Tuning an antibody against a Hyphomicrobiales surface antigen domain

The target was a surface antigen domain-containing protein from Hyphomicrobiales.

Target sequence: MEEMVDRSIVTNSIAPAKPATPAEAPDQTSDRNMVRNAVSAADLHAAAEQPTAWANTDTGATGVITAIKEVRAGDVICRQFQTSRQRFDGVALYNGEACTKGQGEWTLTRFNEGS

Starting antibody Fv, numbered sequentially along its heavy (H:) and light (L:) chains: VH: QVQLQQSGADLVRPGASVKLSCTASGFTFDINQTHWVKQRPEQGLEWIGRIDEDLGITKYAPKFQDKATLTADTSSNTAYLQLSSLTSEDTAVYYCGRNHNMESWGQGTTLTVSS VL: DIVMTQSQKLMSTSVGDRVSITCKASQIVLHQLAWYQQKPGQSPKPLIYLALLRFTGVPDRFTGSGSGTDFTLTINNVQSDDLADYFCLQILFSPRTFGAGTKLELK

Computed backbone of the complex, before any changes:
Amino acid sequence: MEEMVDRSIVTNSIAPAKPATPAEAPDQTSDRNMVRNAVSAADLHAAAEQPTAWANTDTGATGVITAIKEVRAGDVICRQFQTSRQRFDGVALYNGEACTKGQGEWTLTRFNEGS
Amino acid sequence: QVQLQQSGADLVRPGASVKLSCTASGFTFDINQTHWVKQRPEQGLEWIGRIDEDLGITKYAPKFQDKATLTADTSSNTAYLQLSSLTSEDTAVYYCGRNHNMESWGQGTTLTVSS
Amino acid sequence: DIVMTQSQKLMSTSVGDRVSITCKASQIVLHQLAWYQQKPGQSPKPLIYLALLRFTGVPDRFTGSGSGTDFTLTINNVQSDDLADYFCLQILFSPRTFGAGTKLELK
Repeated sequence: MEEMVDRSIVTNSIAPAKPATPAEAPDQTSDRNMVRNAVSAADLHAAAEQPTAWANTDTGATGVITAIKEVRAGDVICRQFQTSRQRFDGVALYNGEACTKGQGEWTLTRFNEGS
Repeated sequence: QVQLQQSGADLVRPGASVKLSCTASGFTFDINQTHWVKQRPEQGLEWIGRIDEDLGITKYAPKFQDKATLTADTSSNTAYLQLSSLTSEDTAVYYCGRNHNMESWGQGTTLTVSS
Repeated sequence: DIVMTQSQKLMSTSVGDRVSITCKASQIVLHQLAWYQQKPGQSPKPLIYLALLRFTGVPDRFTGSGSGTDFTLTINNVQSDDLADYFCLQILFSPRTFGAGTKLELK
């Protein structure tokens, strides 16, 4: 976050996009886990044919994973993805990445609201 | 921020093939999808297909399955639409669009198939 | 294929008015719907994605609403520069399908 504070960024005239809302942090954590699990389990050929919907019954959020790409860095496999996340109060688009941490487990290394 | 430059207008005979291009610039992409769309005045806009360049996977609308071939050259950020066995029904403006929400469109390429 | 129906082919309006353009999907497409503007001789320009969100640079007088099957593009305070064709696109199911468009013109 602090590395994003570049003084060449238009200050004062553009509100920072901000906002992981603190009131929604537990729901966002739960939704992040749902998305990580969907991304790690995806069949890349099926996902490339059409977007994959997800739903989190614990939070009520839904979304559609609209793009997914796999890259390899040595023994680590990462999946970069884009997903919508819709809640009762709106919808947003997220860009993220999940990577293997060995032995078939995945961790979400990036999940940022974006344009 | 992404700009898409398409190849120039083309006049071809029935039965020939043509290869249209779409070059992307001015961006850094995590995930690269190029979509192709055909426009005729009386038929409106028709989605031809897409290519997921990083996965090497294509998807076509059934109507275009035997007409169109999508390829890409990632080193030049260029996607291609090849149309075969051209007829007068292929006379149209062809657009490329970038990524899932087609947030960038090329300027269009007019193809005229004339007997 | 999913049919996207824009029931109004032509709408007449005056500068300053509020106009609503509708799009209905033949089955549920969630929020996976976009709106585009096209002027004669130009490529389509992006307006709205995910049914609700404006693309960068789109004036806030353009708003999208709806989900599922019924979607609306609303133009508040219509300007002469807004006179164009408007069409929706569903992007959930393959093949992607466009509405036939709604032309907005001055009375």

All structures and binding effects here were computed, and only experiments could confirm them.

The first mutant combined H:Glu53Asp, H:Leu55Thr, H:Asn101Tyr and L:Leu52Ser. H:Glu53 had no steady partner, and H:Leu55 grazed Ile68 of the target, whose residues carry no prefix. H:Asn101 brushed Gln82 and Leu93, while L:Leu52 rested on Val91. The mutant scored far below the starting design and was dropped. It could not be placed reliably on the target, so no contacts showed which mutation was responsible.

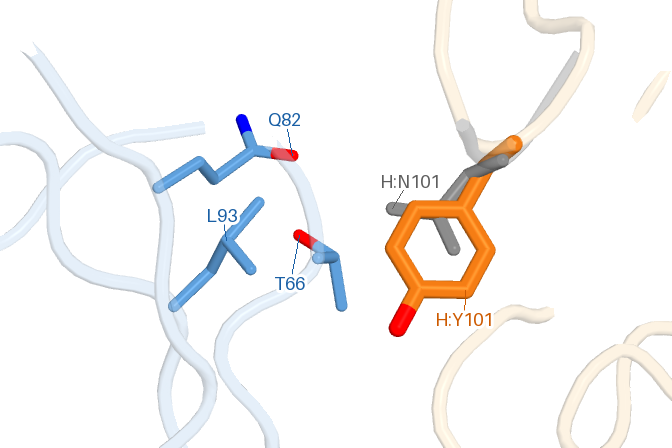
H:Asn101Tyr laid onto the earlier pose near Thr66, Gln82 and Leu93, with the old side chain gray, the new one orange and target residues blue. The close-ups each come from a single predicted structure, whose polar contacts are dashed; a bond that most other predictions lack is treated as absent in the text.

Next came H:Ile31Tyr, H:Ile57His, H:Asn101Ser and L:Tyr49Asn. H:Ile31 lay against Ala67, Lys69 and Phe81, and H:Ile57 against His45 and Ala48. L:Tyr49 leaned on Leu93, which H:Asn101 only brushed. Predicted binding was about unchanged, and the starting design stayed. H:Tyr31 met Ala67, Phe81 and Gln82, hydrogen bonding to the backbone of the latter two, and H:His57 kept the isoleucine's partners. However, contact with Leu93 thinned and H:Asp30 lost its salt bridge to Arg110, so gains and losses may have cancelled.

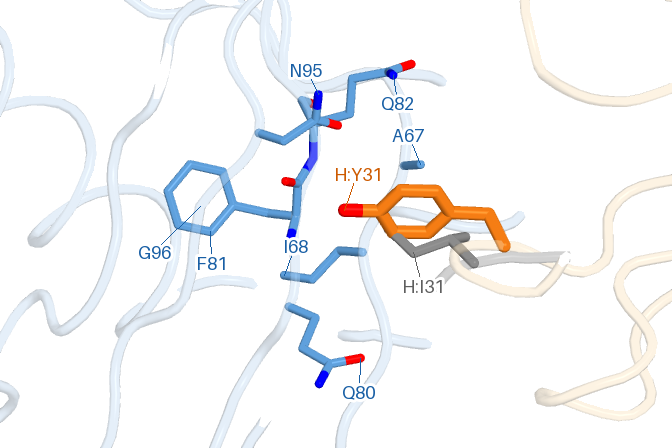
H:Ile31Tyr among target residues including Ala67, Phe81 and Gln82.

L:Leu53Asn changed a single CDR-L2 residue that sat against Val91. The result was a large predicted loss, with no dependable binding pose, and the leucine was kept. Asparagine is close to leucine in size but polar, which suggested that Val91 needed a nonpolar neighbor.

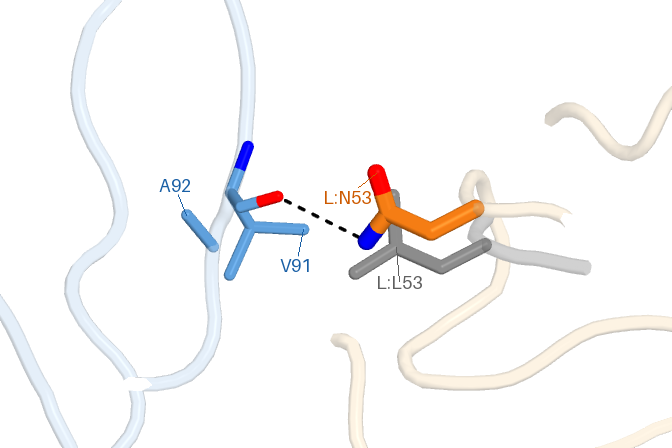
L:Leu53Asn beside target Val91 and Ala92.

L:Leu53Gly removed the same side chain from Val91 altogether. This mutant also greatly underperformed in silico, lacked a clear pose and was discarded. Glycine may have loosened the loop, but the simplest reading of both substitutions was that leucine's hydrophobic contact mattered.

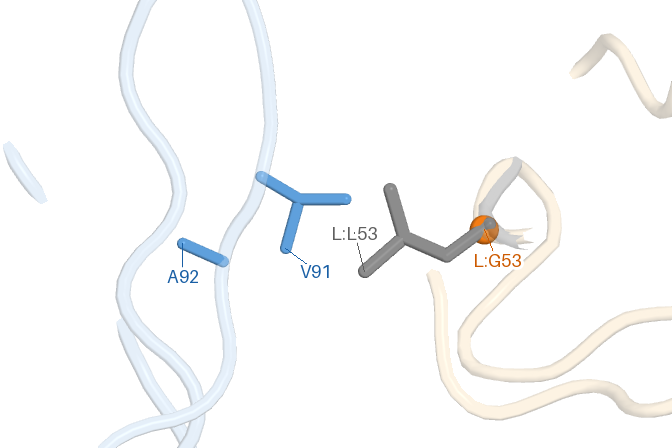
L:Leu53Gly overlaid on the earlier pose, with target Val91 and Ala92.

In CDR-L3, L:Ile91Leu moved the branch point of a side chain that only skimmed Pro51. The mutant outperformed the starting design in silico and became the best design so far. The leucine still hardly reached Pro51, but H:Arg50 now pressed against Ala48 and L:Leu30 against Val64, while L:Gln32 lost a hydrogen bond to Ser84. The benefit was probably indirect, through a small resettling of nearby loops.

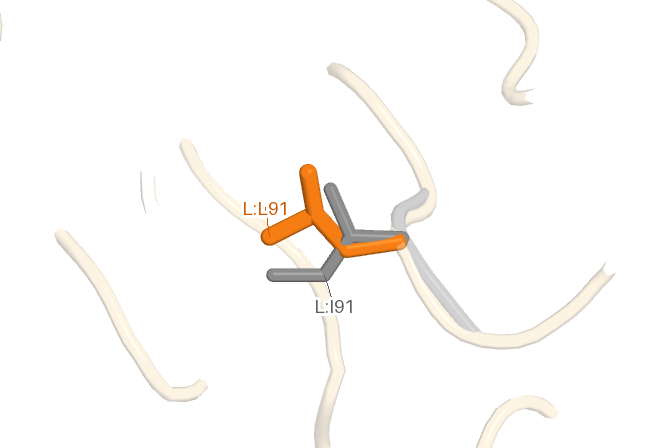
L:Ile91Leu, with no target residue close enough to draw.

On that background, H:Ile57Tyr replaced the CDR-H2 isoleucine that had started out against the target helix at His45 and Ala48. This was a predicted gain, and it was carried forward. The tyrosine lay on Ala48, H:Lys59 gained a salt bridge to Glu49 and H:Leu55 reached Lys69, although the two packing contacts gained in the previous step disappeared. A broad aromatic ring may have seated the loop better against the helix, where alanine's small side chain leaves room.

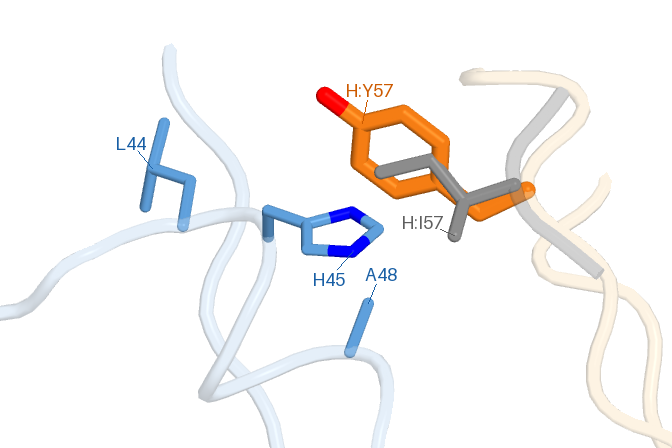
H:Ile57Tyr next to target Leu44, His45 and Ala48.

H:Ile31Pro, L:Leu30Phe, L:Leu50Ser and L:Ser94Leu were tried together. By now H:Ile31 touched Ala67, Ile68, Lys69, Gln80 and Phe81, and L:Leu50 covered Ser84, Val91 and Leu93. L:Leu30 grazed Ala53 and Val64, and L:Ser94 grazed Glu49. By the model, this mutant was far less likely to bind than the best design so far, and it was rejected. No reliable pose emerged. Losing two well-packed hydrophobic side chains was a plausible cause, though no mutation was tested separately.

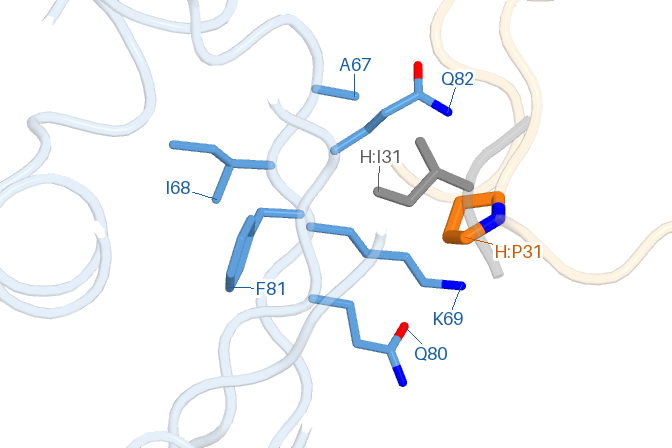
H:Ile31Pro superimposed on the earlier pose, among target residues including Ala67, Lys69 and Phe81.

L:Phe93Tyr added a hydroxyl to a ring at the very edge of contact with Gln50. It scored about level with the best design so far and was not adopted. The tyrosine remained just as peripheral, so its hydroxyl apparently had little to do. Elsewhere, H:Arg50 regained its packing against Ala48, while H:Leu55 eased away from Lys69.

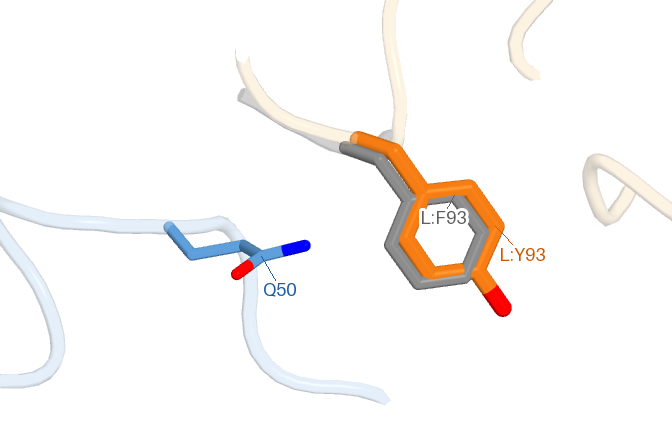
L:Phe93Tyr near target Gln50.

A heavy-chain set followed: H:Asp30Tyr, H:Gln33Leu, H:Asp54Trp and H:His100Asn. H:Asp30 had a salt bridge to Arg110, a backbone hydrogen bond to Lys69 and contact with Gln80, and H:Asp54 paired with the charge of Lys69. H:Gln33 skimmed Thr66 and Ala67, and H:His100 rested on Thr66. The mutant was expected to be a much weaker binder and was set aside. H:Tyr30 scarcely reached the old partners and H:Leu33 had none, though H:Trp54 still lay on Lys69 and H:Asn100 on Thr66. Both salt bridges were gone, suggesting that aromatic bulk was a poor substitute for negative charge at this basic patch.

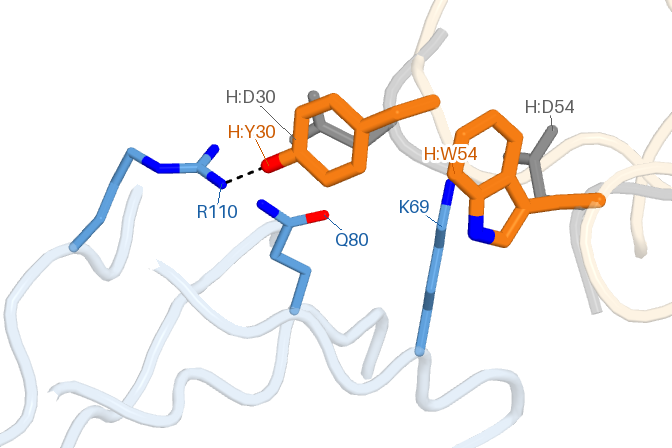
H:Asp30Tyr and H:Asp54Trp with target Lys69, Gln80 and Arg110.

Another mutant carried H:Asp30Glu, H:Asn101Thr, L:Leu53Trp and L:Leu92Asn. These altered, respectively, the partner of Arg110, a faint contact with Leu93, and the leucines on Val91 and Val64. It scored far below the best design so far and went no further. Without a trustworthy pose the cause was uncertain, but both leucine contacts could have suffered, one from a bulky replacement and the other from a polar one.

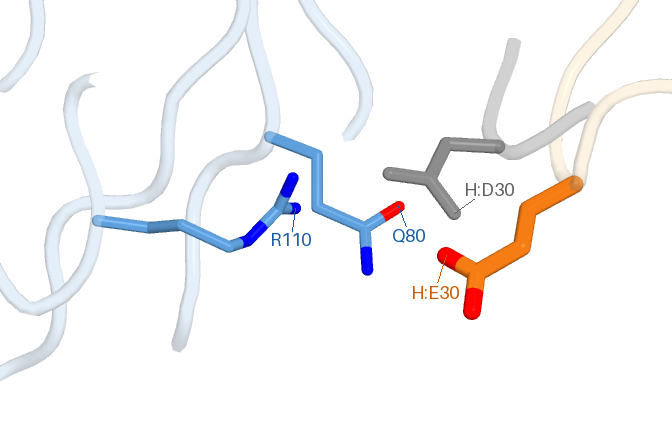
H:Asp30Glu placed on the earlier pose beside target Gln80 and Arg110.

The next combination was H:Phe29Ser, L:Gln32Glu, L:Leu52Ser and L:Arg96Pro. L:Gln32 sat on Val64 and L:Leu52 on Val91, while the other two had no lasting target contact. The model rated this mutant more likely to bind, making it the best design so far, with all four mutations kept. L:Glu32 stayed on Val64, L:Ser52 only just reached Val91, and H:Ser29 and L:Pro96 remained out of contact. These contacts did not explain the gain, although they showed that L:Leu52 was dispensable in this setting.

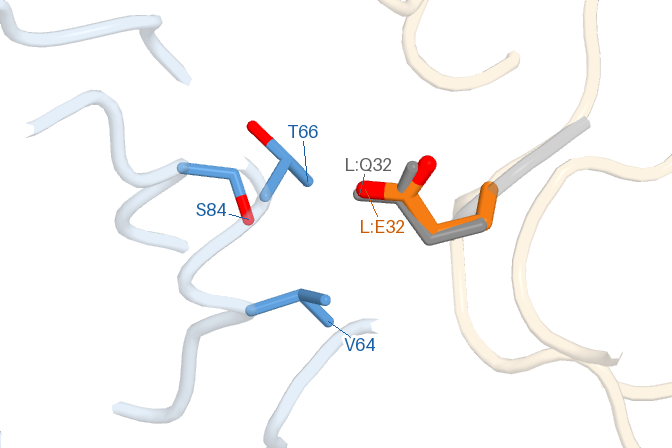
L:Gln32Glu with target Val64, Thr66 and Ser84.

H:Tyr57Gly then took away the ring that lay on Ala48. A large predicted loss followed, so the tyrosine stayed. Glycine made no steady contact, and across the interface L:His31 came off Gly63. With isoleucine and histidine both able to reach the helix and tyrosine preferred, this position seemed to need a substantial side chain.

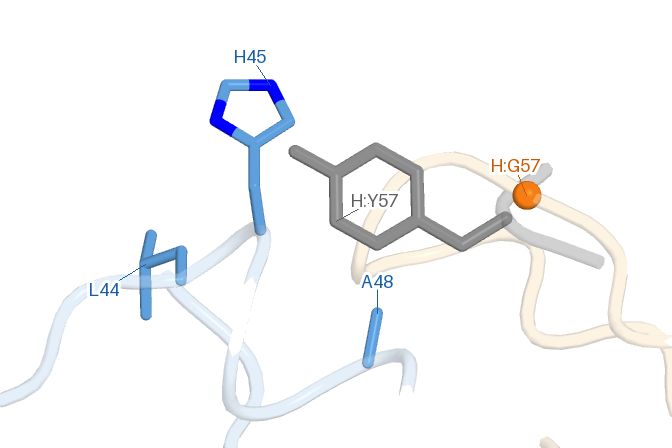
H:Tyr57Gly beside target Leu44, His45 and Ala48.

H:Asp30Gln, H:Ile31Asn, H:Arg50Leu and L:Leu92Thr came as a group. The first two positions covered the region around Lys69, Phe81 and Arg110, H:Arg50 hydrogen bonded to the backbone of Ala48, and L:Leu92 touched Val64. The mutant underperformed heavily in silico and was abandoned. The model found no convincing pose, perhaps because several separate footholds had been disturbed at once.

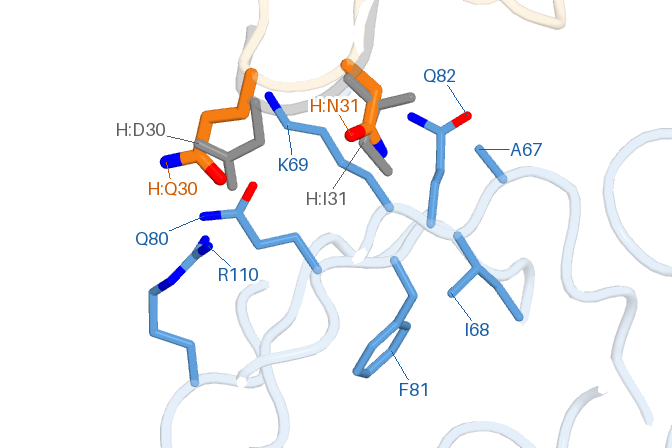
H:Ile31Asn and H:Asp30Gln laid onto the earlier pose, near target residues including Lys69, Phe81 and Arg110.

On its own, H:Arg50Asp reversed the charge of the residue bonded to the Ala48 backbone. It was expected to be a weaker binder, and arginine was retained. The aspartate found no partner, the salt bridge from H:Lys59 to Glu49 broke, and H:Ile31 slipped off Ile68 and Lys69. Aspartate is short and cannot donate hydrogen bonds as arginine does, and its charge may also have been unwelcome near Glu49.

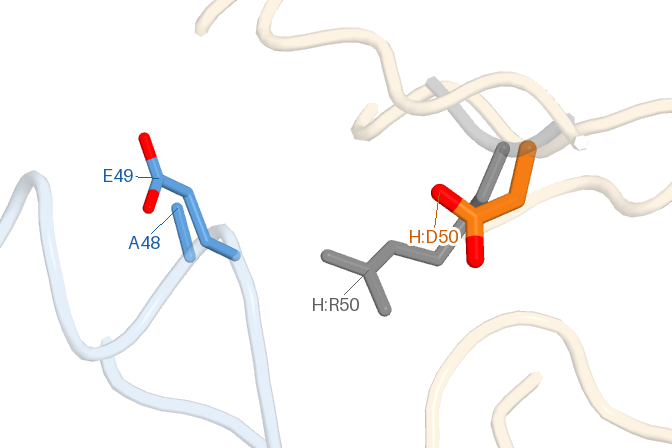
H:Arg50Asp with target Ala48 and Glu49.

L:Leu50Trp enlarged the residue spanning Ser84, Val91 and Leu93. The mutant scored far below the best design so far and was not kept. It had no credible pose, but tryptophan is also hydrophobic, so the likely problem was a rigid double ring too large for the space leucine filled.

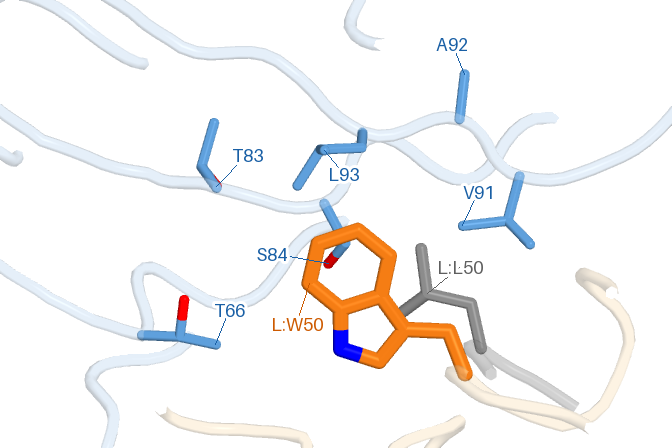
L:Leu50Trp among target residues including Ser84, Val91 and Leu93.

H:Leu55Thr, H:Asn101Tyr, H:Met102Phe and L:Phe93Tyr were then combined. H:Leu55 lightly touched Ile68, Lys69 and Glu70, as H:Asn101 did Leu93 and L:Phe93 did Gln50, while H:Met102 had no steady contact. This mutant outperformed the best design so far in silico and replaced it. H:Tyr101 now packed against Leu93, H:Thr55 and H:Phe102 were off the target, L:Tyr93 stayed marginal, and H:Ile31 gave up Ile68 and Lys69. The new ring on Leu93 was a plausible contributor, but its effect was not isolated. Three of the first mutant's four mutations had now been accepted, pointing to H:Glu53Asp or the earlier background as the source of that predicted loss.

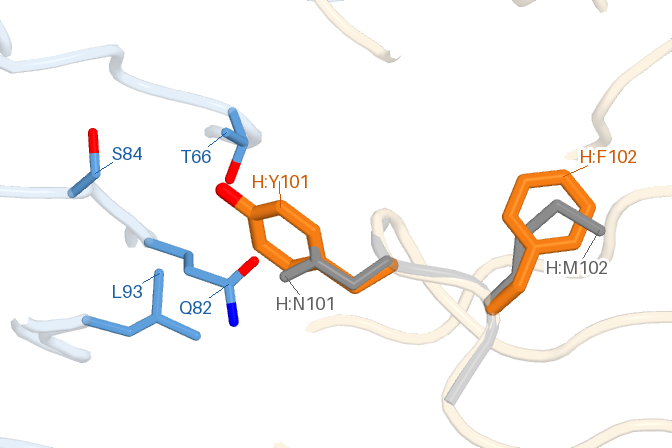
H:Asn101Tyr and H:Met102Phe with target Thr66, Gln82, Ser84 and Leu93.

The following mutant held H:Asp30Gln, L:His31Asp, L:Tyr49Asn and L:Thr56Asp. H:Asp30 still paired with Arg110, and L:His31 lay on Gly63 while hydrogen bonding to Ser84 and Gln86. L:Tyr49 rested on Leu93, and L:Thr56 had no partner. The outcome was a predicted loss, and none of the four was retained. H:Gln30 reduced the salt bridge to a hydrogen bond, L:Asp31 kept only a bond to Gln86, L:Asn49 hardly reached Leu93, and L:Asp56 stayed clear of the target. L:Leu53 also left Val91, so several weakened contacts probably added up.

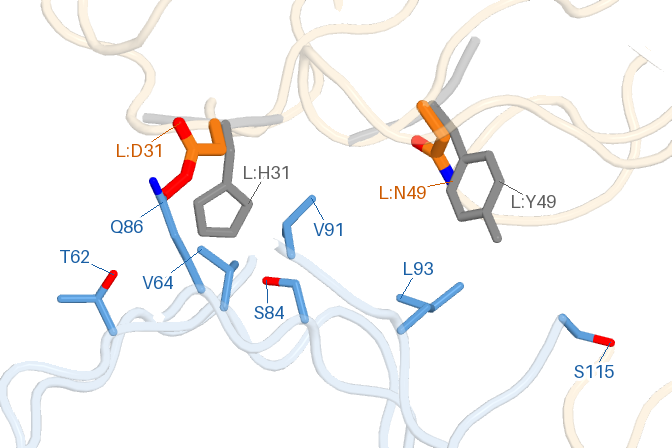
L:His31Asp and L:Tyr49Asn near target residues including Ser84, Gln86, Val91 and Leu93.

H:Arg50Ser, H:Tyr101Phe, L:Leu53Tyr and L:Ser94Asn changed the partners of Ala48, Leu93 and Val91, along with a serine that skimmed Glu49 and Gln50. By the model, the mutant was much less likely to bind, and it was dropped. H:Phe101 held on to Leu93, L:Tyr53 shifted to Ala92 and hydrogen bonded to Glu113, and L:Asn94 bonded to the Glu49 backbone, but H:Ser50 had no steady contact. The new bonds apparently could not make up for losing arginine at Ala48 and leucine at Val91, in line with the single mutations at those sites.

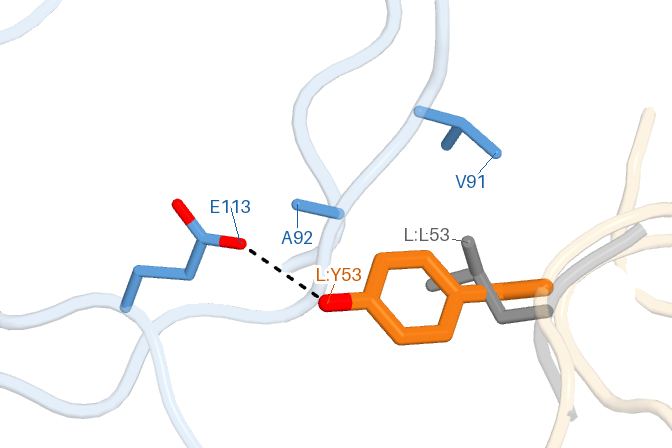
L:Leu53Tyr with target Val91, Ala92 and Glu113.

The best design overall carried H:Phe29Ser, H:Leu55Thr, H:Ile57Tyr, H:Asn101Tyr and H:Met102Phe, together with L:Gln32Glu, L:Leu52Ser, L:Ile91Leu, L:Phe93Tyr and L:Arg96Pro. It was expected to be a far stronger binder than the starting design, and its interface was predicted with confidence.

Final sequence: VH: QVQLQQSGADLVRPGASVKLSCTASGFTSDINQTHWVKQRPEQGLEWIGRIDEDTGYTKYAPKFQDKATLTADTSSNTAYLQLSSLTSEDTAVYYCGRNHYFESWGQGTTLTVSS VL: DIVMTQSQKLMSTSVGDRVSITCKASQIVLHELAWYQQKPGQSPKPLIYLASLRFTGVPDRFTGSGSGTDFTLTINNVQSDDLADYFCLQLLYSPPTFGAGTKLELK

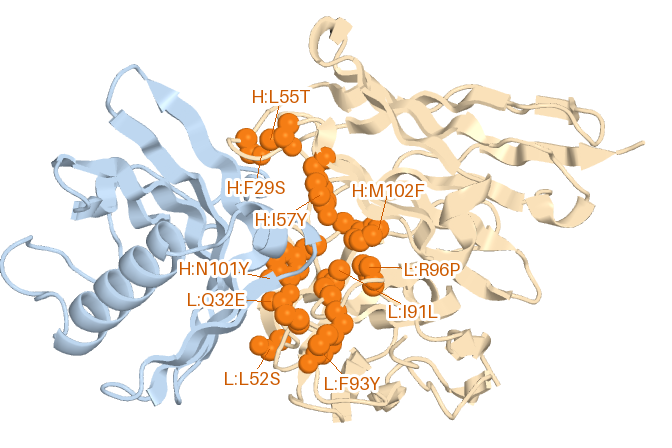
The whole final complex, with the target pale blue, the binder pale orange and side chains that differ from the start as orange spheres.

The predictions favored a binder that covered the target's exposed hydrophobic strand residues with well-fitting side chains: L:Leu50 and L:Leu53 on Val91, L:Leu92 on Val64, and the rings of L:Tyr49 and H:Tyr101 on Leu93. Alongside these, H:Ile31 covered Ala67 and Phe81, H:His100 sat on Thr66, and L:His31 supplied hydrogen bonds to Ser84 and Gln86. The model preferred the acidic H:Asp30 and H:Asp54 facing Arg110 and Lys69, and at Ala48 it preferred a large ring, H:Tyr57, with a long hydrogen bond donor, H:Arg50.

The clearest things to avoid, each a predicted loss on its own, were a polar or absent side chain in place of L:Leu53, an oversized one in place of L:Leu50, glycine in place of H:Tyr57 and an acid in place of H:Arg50. Replacing the two aspartates also looked risky, though that was only tested in combination. The predicted gains came from keeping these anchors, enlarging the side chain on the helix and adjusting residues at the margins of the interface.